Scientist: The target, an RNA-binding S4 domain-containing protein from Spirochaetota, ends in a phenylalanine, and I am curious how a nanobody meets that ring.

The target sequence is: MRIDKFLKISLIFKTRSSGDKLIDDNRVFINNKPTKSSSTVKIGDTILIITTDKKTTYQVKQILEKNVSKELAKTMYEIINEESNEF

The starting nanobody is: QVQLVESGGGSVQAGGSLRLSCAASGRTKRLLMVAWFRQAPGKERENVAVINLVFNRTYYAESVKGRFTISRDNAKNTVYLQMNSLKPEDTAVYYCAAGKRFADTGTRPEDYDYWGQGTQVTVSS

Backbone model:
Amino acid sequence: MRIDKFLKISLIFKTRSSGDKLIDDNRVFINNKPTKSSSTVKIGDTILIITTDKKTTYQVKQILEKNVSKELAKTMYEIINEESNEF
Amino acid sequence: QVQLVESGGGSVQAGGSLRLSCAASGRTKRLLMVAWFRQAPGKERENVAVINLVFNRTYYAESVKGRFTISRDNAKNTVYLQMNSLKPEDTAVYYCAAGKRFADTGTRPEDYDYWGQGTQVTVSS
């Protein structure tokens, strides 16, 4: 599944455009490598996302594509680390 | 949006040490990369050291490896360059640079969005 679609369906981002901006700024990493919106994710991959305030590492647990409820979206990933950004 | 102020430059004899500081203010939490560059008269600006704030990884130019150390103090919003075993060829204006975008090694000036005014380092024989 494309990373931009994964982040939208999993509700890690509310909109595709907010995810695309972070990807364009090299703030989204798959397995510690910067990624493009078209990059694919697989079960077991780690996704690092760096916002203004924090960095959060997600592990992909399952990939769901259609009619994903809010409850099912949470099952798509696990947060394995979260830290505040510091200079 | 981010201001960088270098300090700690000066004159020393060859073999001496200096510690440069880069104090950052403004929207510093958005920064992903910090580096030191230097420029000697008649030469192009060159990378000296990089610290990647995402993975806490460092890179050093070959000419300074083993002699210079880049480090940071999060509480003070400050990055340091410890310069040991200084040589006359280290004489230059040293610039601190910071970037909002991740770069793999971060050795190019184009990788950086914010620059300090520079501090002079002079190493005499």
């Amino acid at each position: 599944m494309r990373i931009d679609k994964f982040l939208k369906i999993s509700l890690i981002f509310k909109t595709r455009s907010s995810g695309d901006k972070l990807i364009d700024d090299n703030r989204v990493f798959i397995n510690n490598k910067p990624t493009k919106s078209s990059s694919t994710v697989k079960i077991g991959d780690t996704i690092l996302i760096i916002t203004t305030d924090k960095k959060t590492t997600y592990q992909v647990k399952q990939i769901l594509e259609k009619n994903v409820s809010k409850e099912l979206a949470k099952t798509m990933y696990e947060i394995i680390n979260e830290e505040s950004n510091e200079f | 949006q981010v201001q960088l102020v270098e300090s700690g430059g000066g004159s020393v004899q060859a073999g001496g040490s200096l510690r440069l500081s880069c104090a950052a203010s403004g929207r510093t939490k958005r920064l992903l990369m910090v580096a030191w560059f230097r420029q000697a008269p008649g030469k192009e600006r060159e990378n000296v050291a990089v610290i990647n704030l995402v993975f806490n990884r460092t890179y050093y130019a070959e000419s300074v490896k083993g002699r210079f150390t880049i480090s940071r103090d999060n509480a003070k919003n400050t990055v340091y360059l410890q310069m040991n075993s200084l040589k006359p060829e280290d004489t230059a204006v040293y610039y601190c640079a910071a970037g909002k975008r991740f770069a793999d090694t971060g050795t190019r000036p184009e990788d950086y969005d914010y620059w300090g005014q520079g501090t002079q380092v002079t190493v005499s024989s």

Colleague: It surrounds that residue, Phe87, with side chains from CDR1, CDR2 and the framework, while its loops also reach the target's Asn26, Arg27, Phe29 and Ile50. Numbering is sequential along each chain, rather than by an antibody scheme. Every structure and binding verdict here comes from calculation, with no measurement behind it. Each round alters the template, meaning the best design so far.

Scientist: What happens with Arg101Val and Ala103Gly in CDR3?

Colleague: The pair is predicted to impair binding severely. The binder's Arg101 only grazes the target's Asp25, and its Ala103 has no lasting contact, yet the variant cannot be placed reliably. Such sparse contacts do not explain the drop, though glycine may loosen the loop.

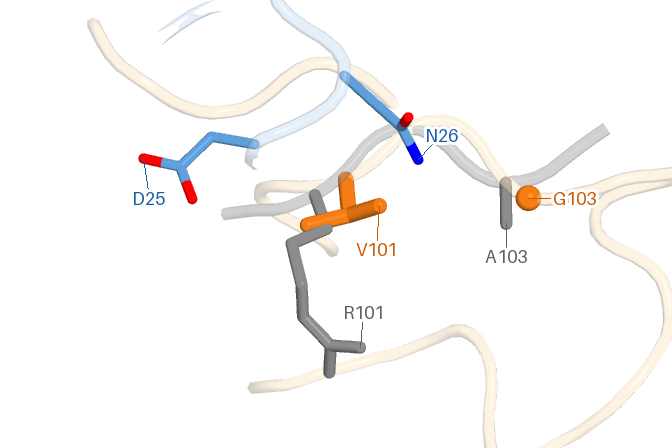
Arg101Val and Ala103Gly near the target's Asp25 and Asn26, with old side chains gray, new ones orange and target residues blue. The close-ups each come from a single predicted structure, whose polar contacts are dashed; the discussion ignores those that don't recur across predictions.

Scientist: And Leu32Phe in CDR1, with Val54Ile in CDR2?

Colleague: The calculation disfavors them. In the template, Leu32 rests against the target's Arg27 and Ile50, and Val54 against its Phe29 and Ile50. Both swaps add bulk around the same isoleucine, so crowding is plausible, but there is no trustworthy model of the variant to confirm it.

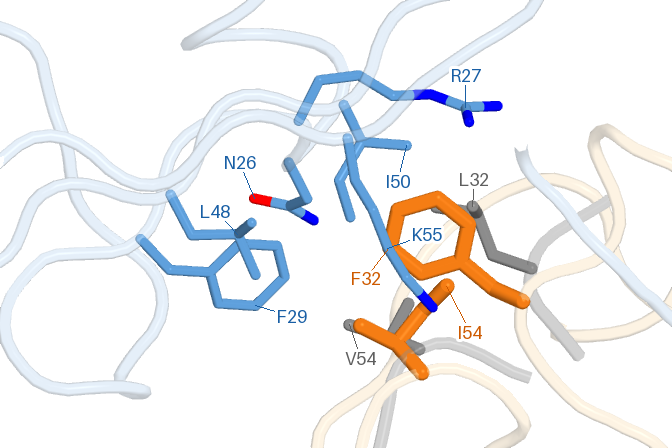
Leu32Phe and Val54Ile with the target's Arg27, Phe29 and Ile50.

Scientist: What about Val54Ser by itself?

Colleague: The modelled interaction gets much weaker, and no dependable arrangement emerges. Serine is smaller and polar, so it probably cannot replace valine's hydrophobic cover over the target's Phe29 and Ile50.

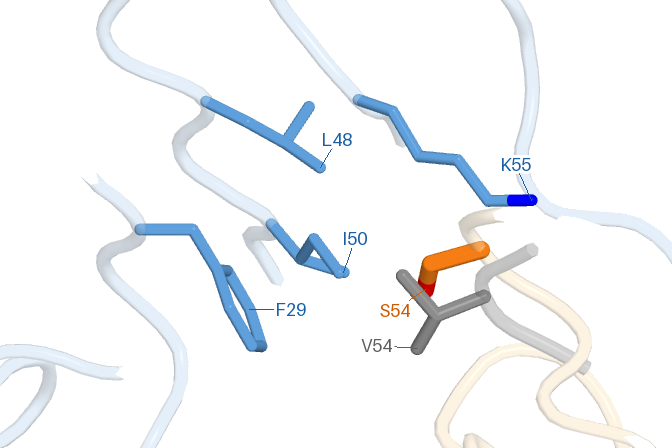
Val54Ser beside the target's Phe29, Leu48, Ile50 and Lys55.

Scientist: How do Lys29Trp in CDR1 and Phe55Pro in CDR2 fare?

Colleague: They are predicted to diminish binding sharply, leaving the complex uncertain. The binder's Lys29 just brushes the target's Thr52, Asp53 and Asn85, whereas its Phe55 lies against the target's Phe29, Asn32 and Leu48. Proline removes that aromatic surface and constrains the backbone, but the bulky tryptophan could also be responsible.

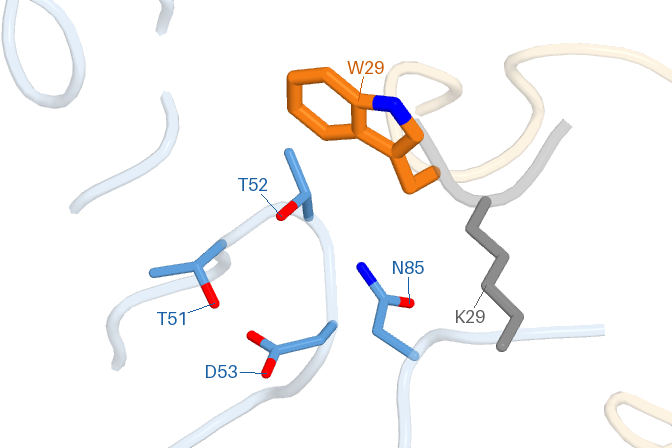
Lys29Trp near the target's Thr51, Thr52, Asp53 and Asn85.

Scientist: What does Phe102Glu do in CDR3?

Colleague: It is predicted to impair binding. The binder's Phe102 sets its ring against the target's Phe29 and Pro34, and its backbone hydrogen-bonds to Asn26. The variant has no reliable placement, perhaps because a carboxylate is costly to bury against those nonpolar rings.

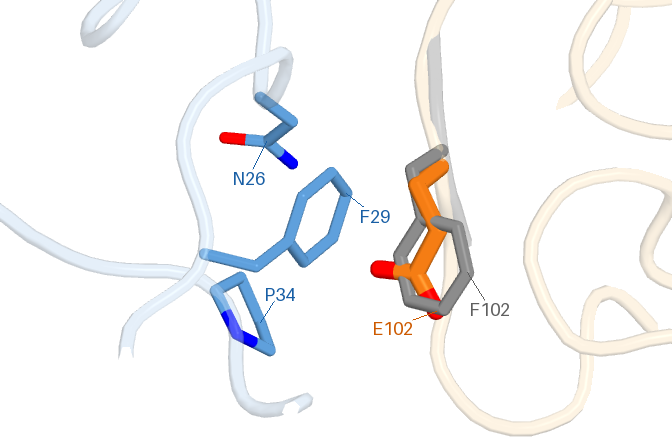
Phe102Glu with the target's Asn26, Phe29 and Pro34.

Scientist: And Val54Leu?

Colleague: That is strongly disfavored by the calculation, again without a convincing complex. Leucine is hydrophobic like valine, but it is longer and branches farther from the backbone. Taken with serine, this suggests that the spot over the target's Phe29 and Ile50 selects for shape as well as hydrophobicity.

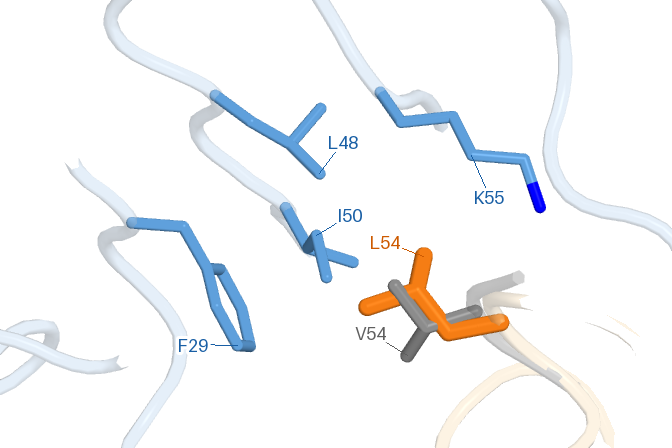
Val54Leu beside the target's Phe29, Leu48, Ile50 and Lys55.

Scientist: What comes of Arg30Trp in CDR1?

Colleague: It is predicted to improve binding, and it joins the template. The binder's Arg30 offers just a backbone hydrogen bond to the target's Arg27. Tryptophan keeps that bond and also lies against Arg27 and Thr52. A flat indole suits an arginine side chain, and removing a positive charge near it may help too.

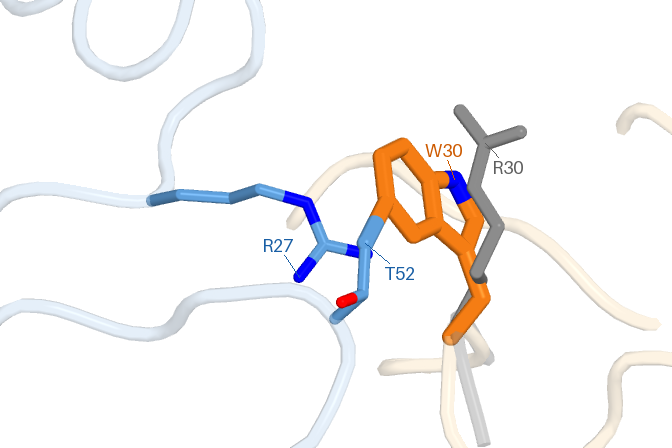
Arg30Trp with the target's Arg27 and Thr52.

Scientist: On that template, how do Phe55Met and Phe102Leu do?

Colleague: The modelled interaction becomes far weaker, with no secure fit. Both binder phenylalanines touch the target's Phe29, with Phe55 also reaching Asn32 and Leu48, and Phe102 reaching Asn26 and Pro34. The replacements are hydrophobic but lack flat rings, which may matter at either position or both.

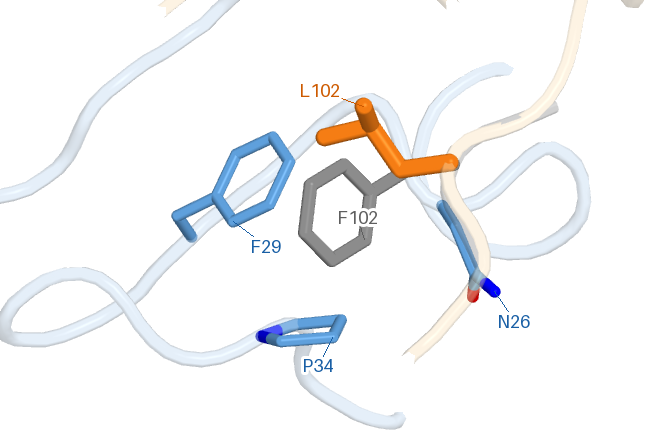
Phe102Leu near the target's Asn26, Phe29 and Pro34, with the variant laid onto the earlier design's pose.

Scientist: What about Leu31Ala in CDR1?

Colleague: It is predicted to diminish binding greatly. Alanine still touches the target's Phe87, as leucine does, but other contacts shift. The binder's Trp30 stops resting on the target's Arg27, Arg72 leaves Phe87, and Asn74 loses its hydrogen bond to Glu86, although the binder's Leu53 gains a backbone bond to the target's Lys55. Leucine's bulk probably helps seat the target's tail.

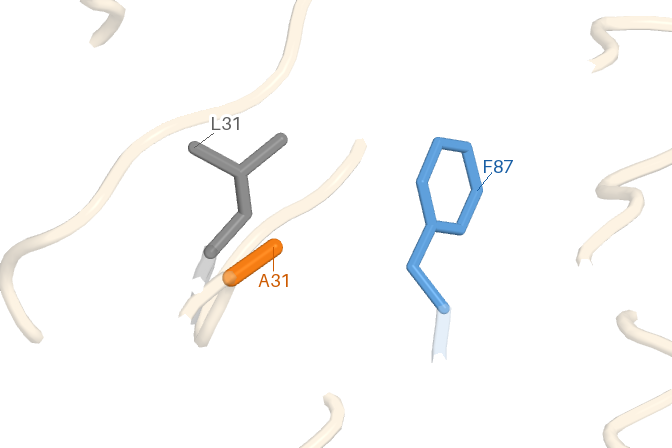
Leu31Ala beside the target's Phe87.

Scientist: And Leu53Phe in CDR2, together with Phe102Met?

Colleague: The calculation disfavors the combination heavily. The binder's residue 53 touches the target's Phe87 before and after. Met102 keeps the backbone bond to the target's Asn26 and the contacts with Asn26 and Phe29, but no longer reaches Pro34. That loss is a suspect, though this pair alone cannot settle it.

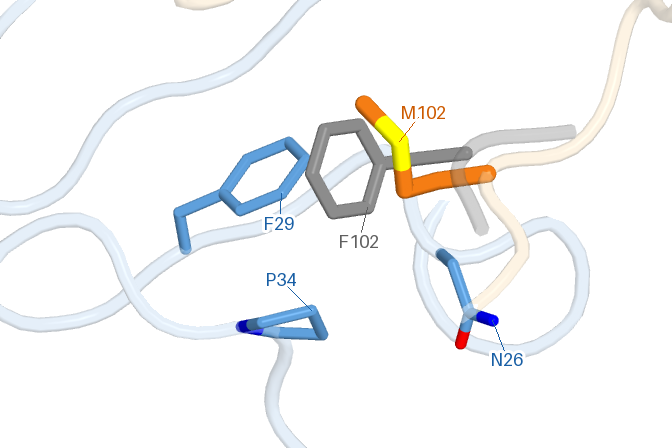
Phe102Met with the target's Asn26, Phe29 and Pro34.

Scientist: What does Leu53Phe do alone?

Colleague: Predicted binding is essentially unchanged, so the template keeps leucine. The new ring still meets the target's Phe87, while the binder's Val34 loses touch with Phe87 and its Phe55 with Leu48. Since this swap is tolerated, the previous drop points to Phe102Met, by itself or in combination.

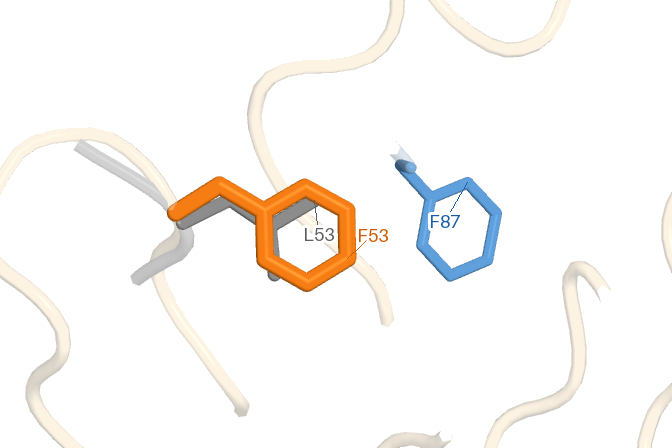
Leu53Phe beside the target's Phe87.

Scientist: How about the binder's Arg27Gln in CDR1, with Phe55Leu?

Colleague: Together they are predicted to impair binding badly, and the nanobody's position becomes uncertain. The binder's Arg27 has no persistent contact, while its Phe55 covers the target's Phe29, Asn32 and Leu48. Losing the ring is the more direct explanation, but an indirect effect on CDR1 remains possible.

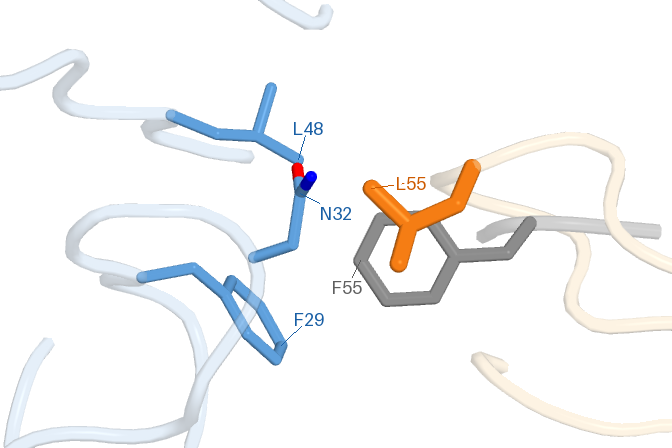
Phe55Leu with the target's Phe29, Asn32 and Leu48.

Scientist: What follows from Lys29Leu and Phe55Tyr?

Colleague: The modelled interaction weakens markedly, and no credible complex results. In this template, the binder's Lys29 leans on the target's Asn85 and hydrogen-bonds to it through the backbone. Leucine may disturb that polar spot, or tyrosine's hydroxyl may fit poorly near the target's Phe29 and Leu48.

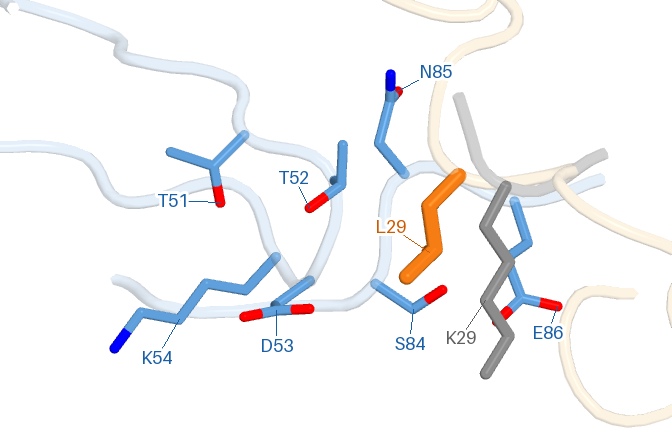
Lys29Leu among the target's Thr52, Asp53, Asn85 and Glu86.

Scientist: And Phe55Tyr paired with Phe102Trp?

Colleague: This pair is disfavored by the calculation. Tyr55 gains a hydrogen bond to the target's Asn32 and keeps Leu48, but leaves Phe29. Trp102 retains the side-chain contacts but loses the backbone bond to the target's Asn26.

Elsewhere, the binder's Leu32 parts from Ile50, its Asn74 loses the bond to Glu86, and its Arg72 leaves Phe87 and sits near the target's like-charged Lys55. The larger rings seem to shift the whole fit.

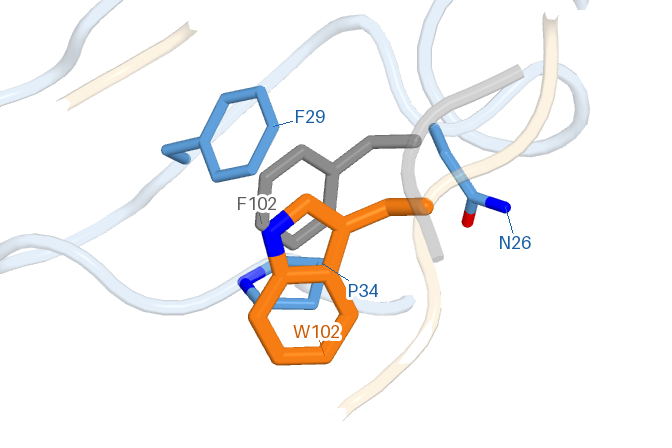
Phe102Trp with the target's Asn26, Phe29 and Pro34.

Scientist: What about Asn52Glu and Phe55Trp, both in CDR2?

Colleague: They are predicted to boost binding, and both enter the template. The binder's residue 52 makes no regular contact in either form. Trp55 keeps the target's Phe29 and Asn32 but gives up Leu48.

The binder's Arg72 trades its nonpolar contact with Phe87 for hydrogen bonds to the backbones of Glu86 and Phe87, and its Phe102 adds a backbone-to-backbone bond with the target's Asp25. Those bonds may explain the gain, but neither swap can take the credit alone.

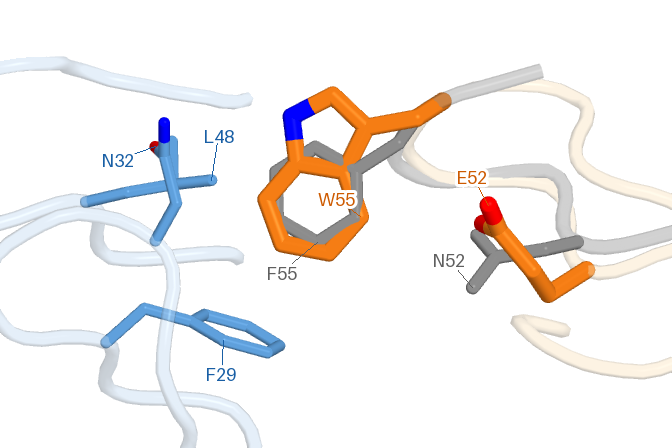
Phe55Trp and Asn52Glu with the target's Phe29, Asn32 and Leu48.

Scientist: How do Lys29Tyr and Leu32Pro in CDR1 turn out?

Colleague: The calculation disfavors them by a wide margin and cannot settle on a complex. The binder's Lys29 engages the target's Asn85, and its Leu32 spans the target's Arg27 and Ile50. Proline could shorten that reach and bend the loop, while tyrosine could disturb the contact with the tail.

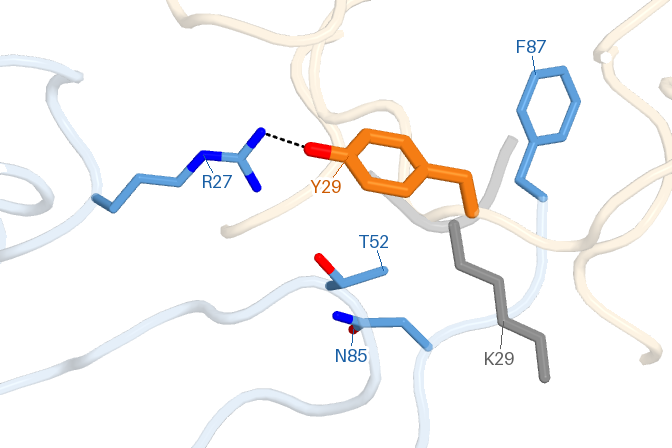
Lys29Tyr near the target's Arg27, Thr52, Asn85 and Phe87.

Scientist: And Val34Leu in CDR1, with Lys100His in CDR3?

Colleague: The modelled interaction gets stronger, and both are kept. Leu34 touches the target's Phe87 as valine does, perhaps filling the space more fully. His100 preserves the backbone bond to the target's Arg27, and being mostly neutral, it removes the close approach of like charges between the binder's Lys100 and the target's Lys21.

The binder's Thr28 gains a hydrogen bond to Phe87's backbone, and its Val54 rests on the target's Phe29. Its Arg72 returns to lying against Phe87, giving up both bonds to the tail's backbone, and its Lys29 stops leaning on Asn85. Either swap could drive the gain.

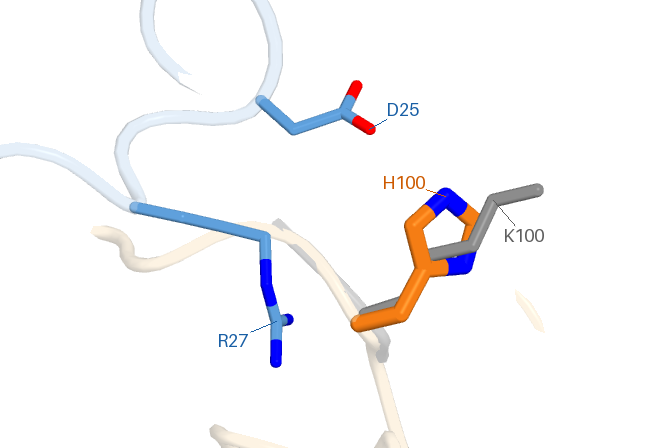
Lys100His with the target's Asp25 and Arg27.

Scientist: Which design comes out best overall?

Colleague: The one carrying Arg30Trp, Val34Leu, Asn52Glu, Phe55Trp and Lys100His. It is predicted to bind far better than the starting nanobody, and its interface is modelled with confidence.

Its sequence is: QVQLVESGGGSVQAGGSLRLSCAASGRTKWLLMLAWFRQAPGKERENVAVIELVWNRTYYAESVKGRFTISRDNAKNTVYLQMNSLKPEDTAVYYCAAGHRFADTGTRPEDYDYWGQGTQVTVSS

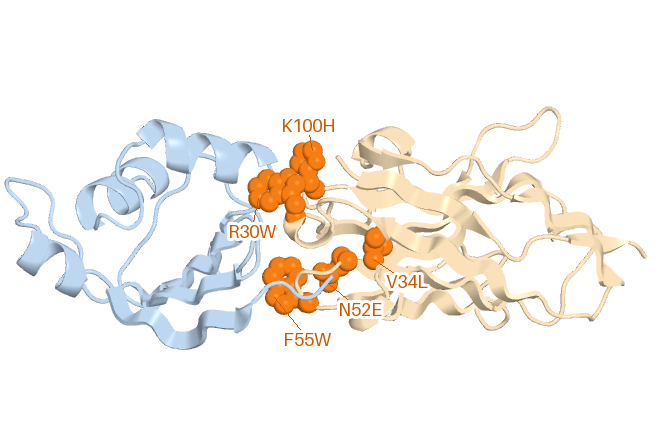
The whole final complex, with the target pale blue, the binder pale orange and the side chains that differ from the start as orange spheres.

Scientist: So what does this target want from a binder?

Colleague: The predictions favor a hydrophobic pocket for the target's Phe87, lined by the binder's Leu31, Leu34 and Leu53 and framework residues including Ala24 and Val79. Position 31 needs more bulk than alanine, while 53 tolerates phenylalanine. The binder's Thr28, Lys29 and Asn74 hold the tail with hydrogen bonds.

Around the target's Phe29, they favor a compact valine at binder position 54, phenylalanine or tryptophan at 55, and phenylalanine at 102. Beside the target's Arg27, they favor tryptophan at 30 and leucine at 32, and possibly a neutral residue at 100, near the target's Lys21.

They argue against serine or leucine at 54 and against glutamate, and probably methionine, at 102. Proline at 32, nonaromatic residues or tyrosine at 55, and replacements for Lys29 also look best avoided, though that evidence comes only from paired swaps.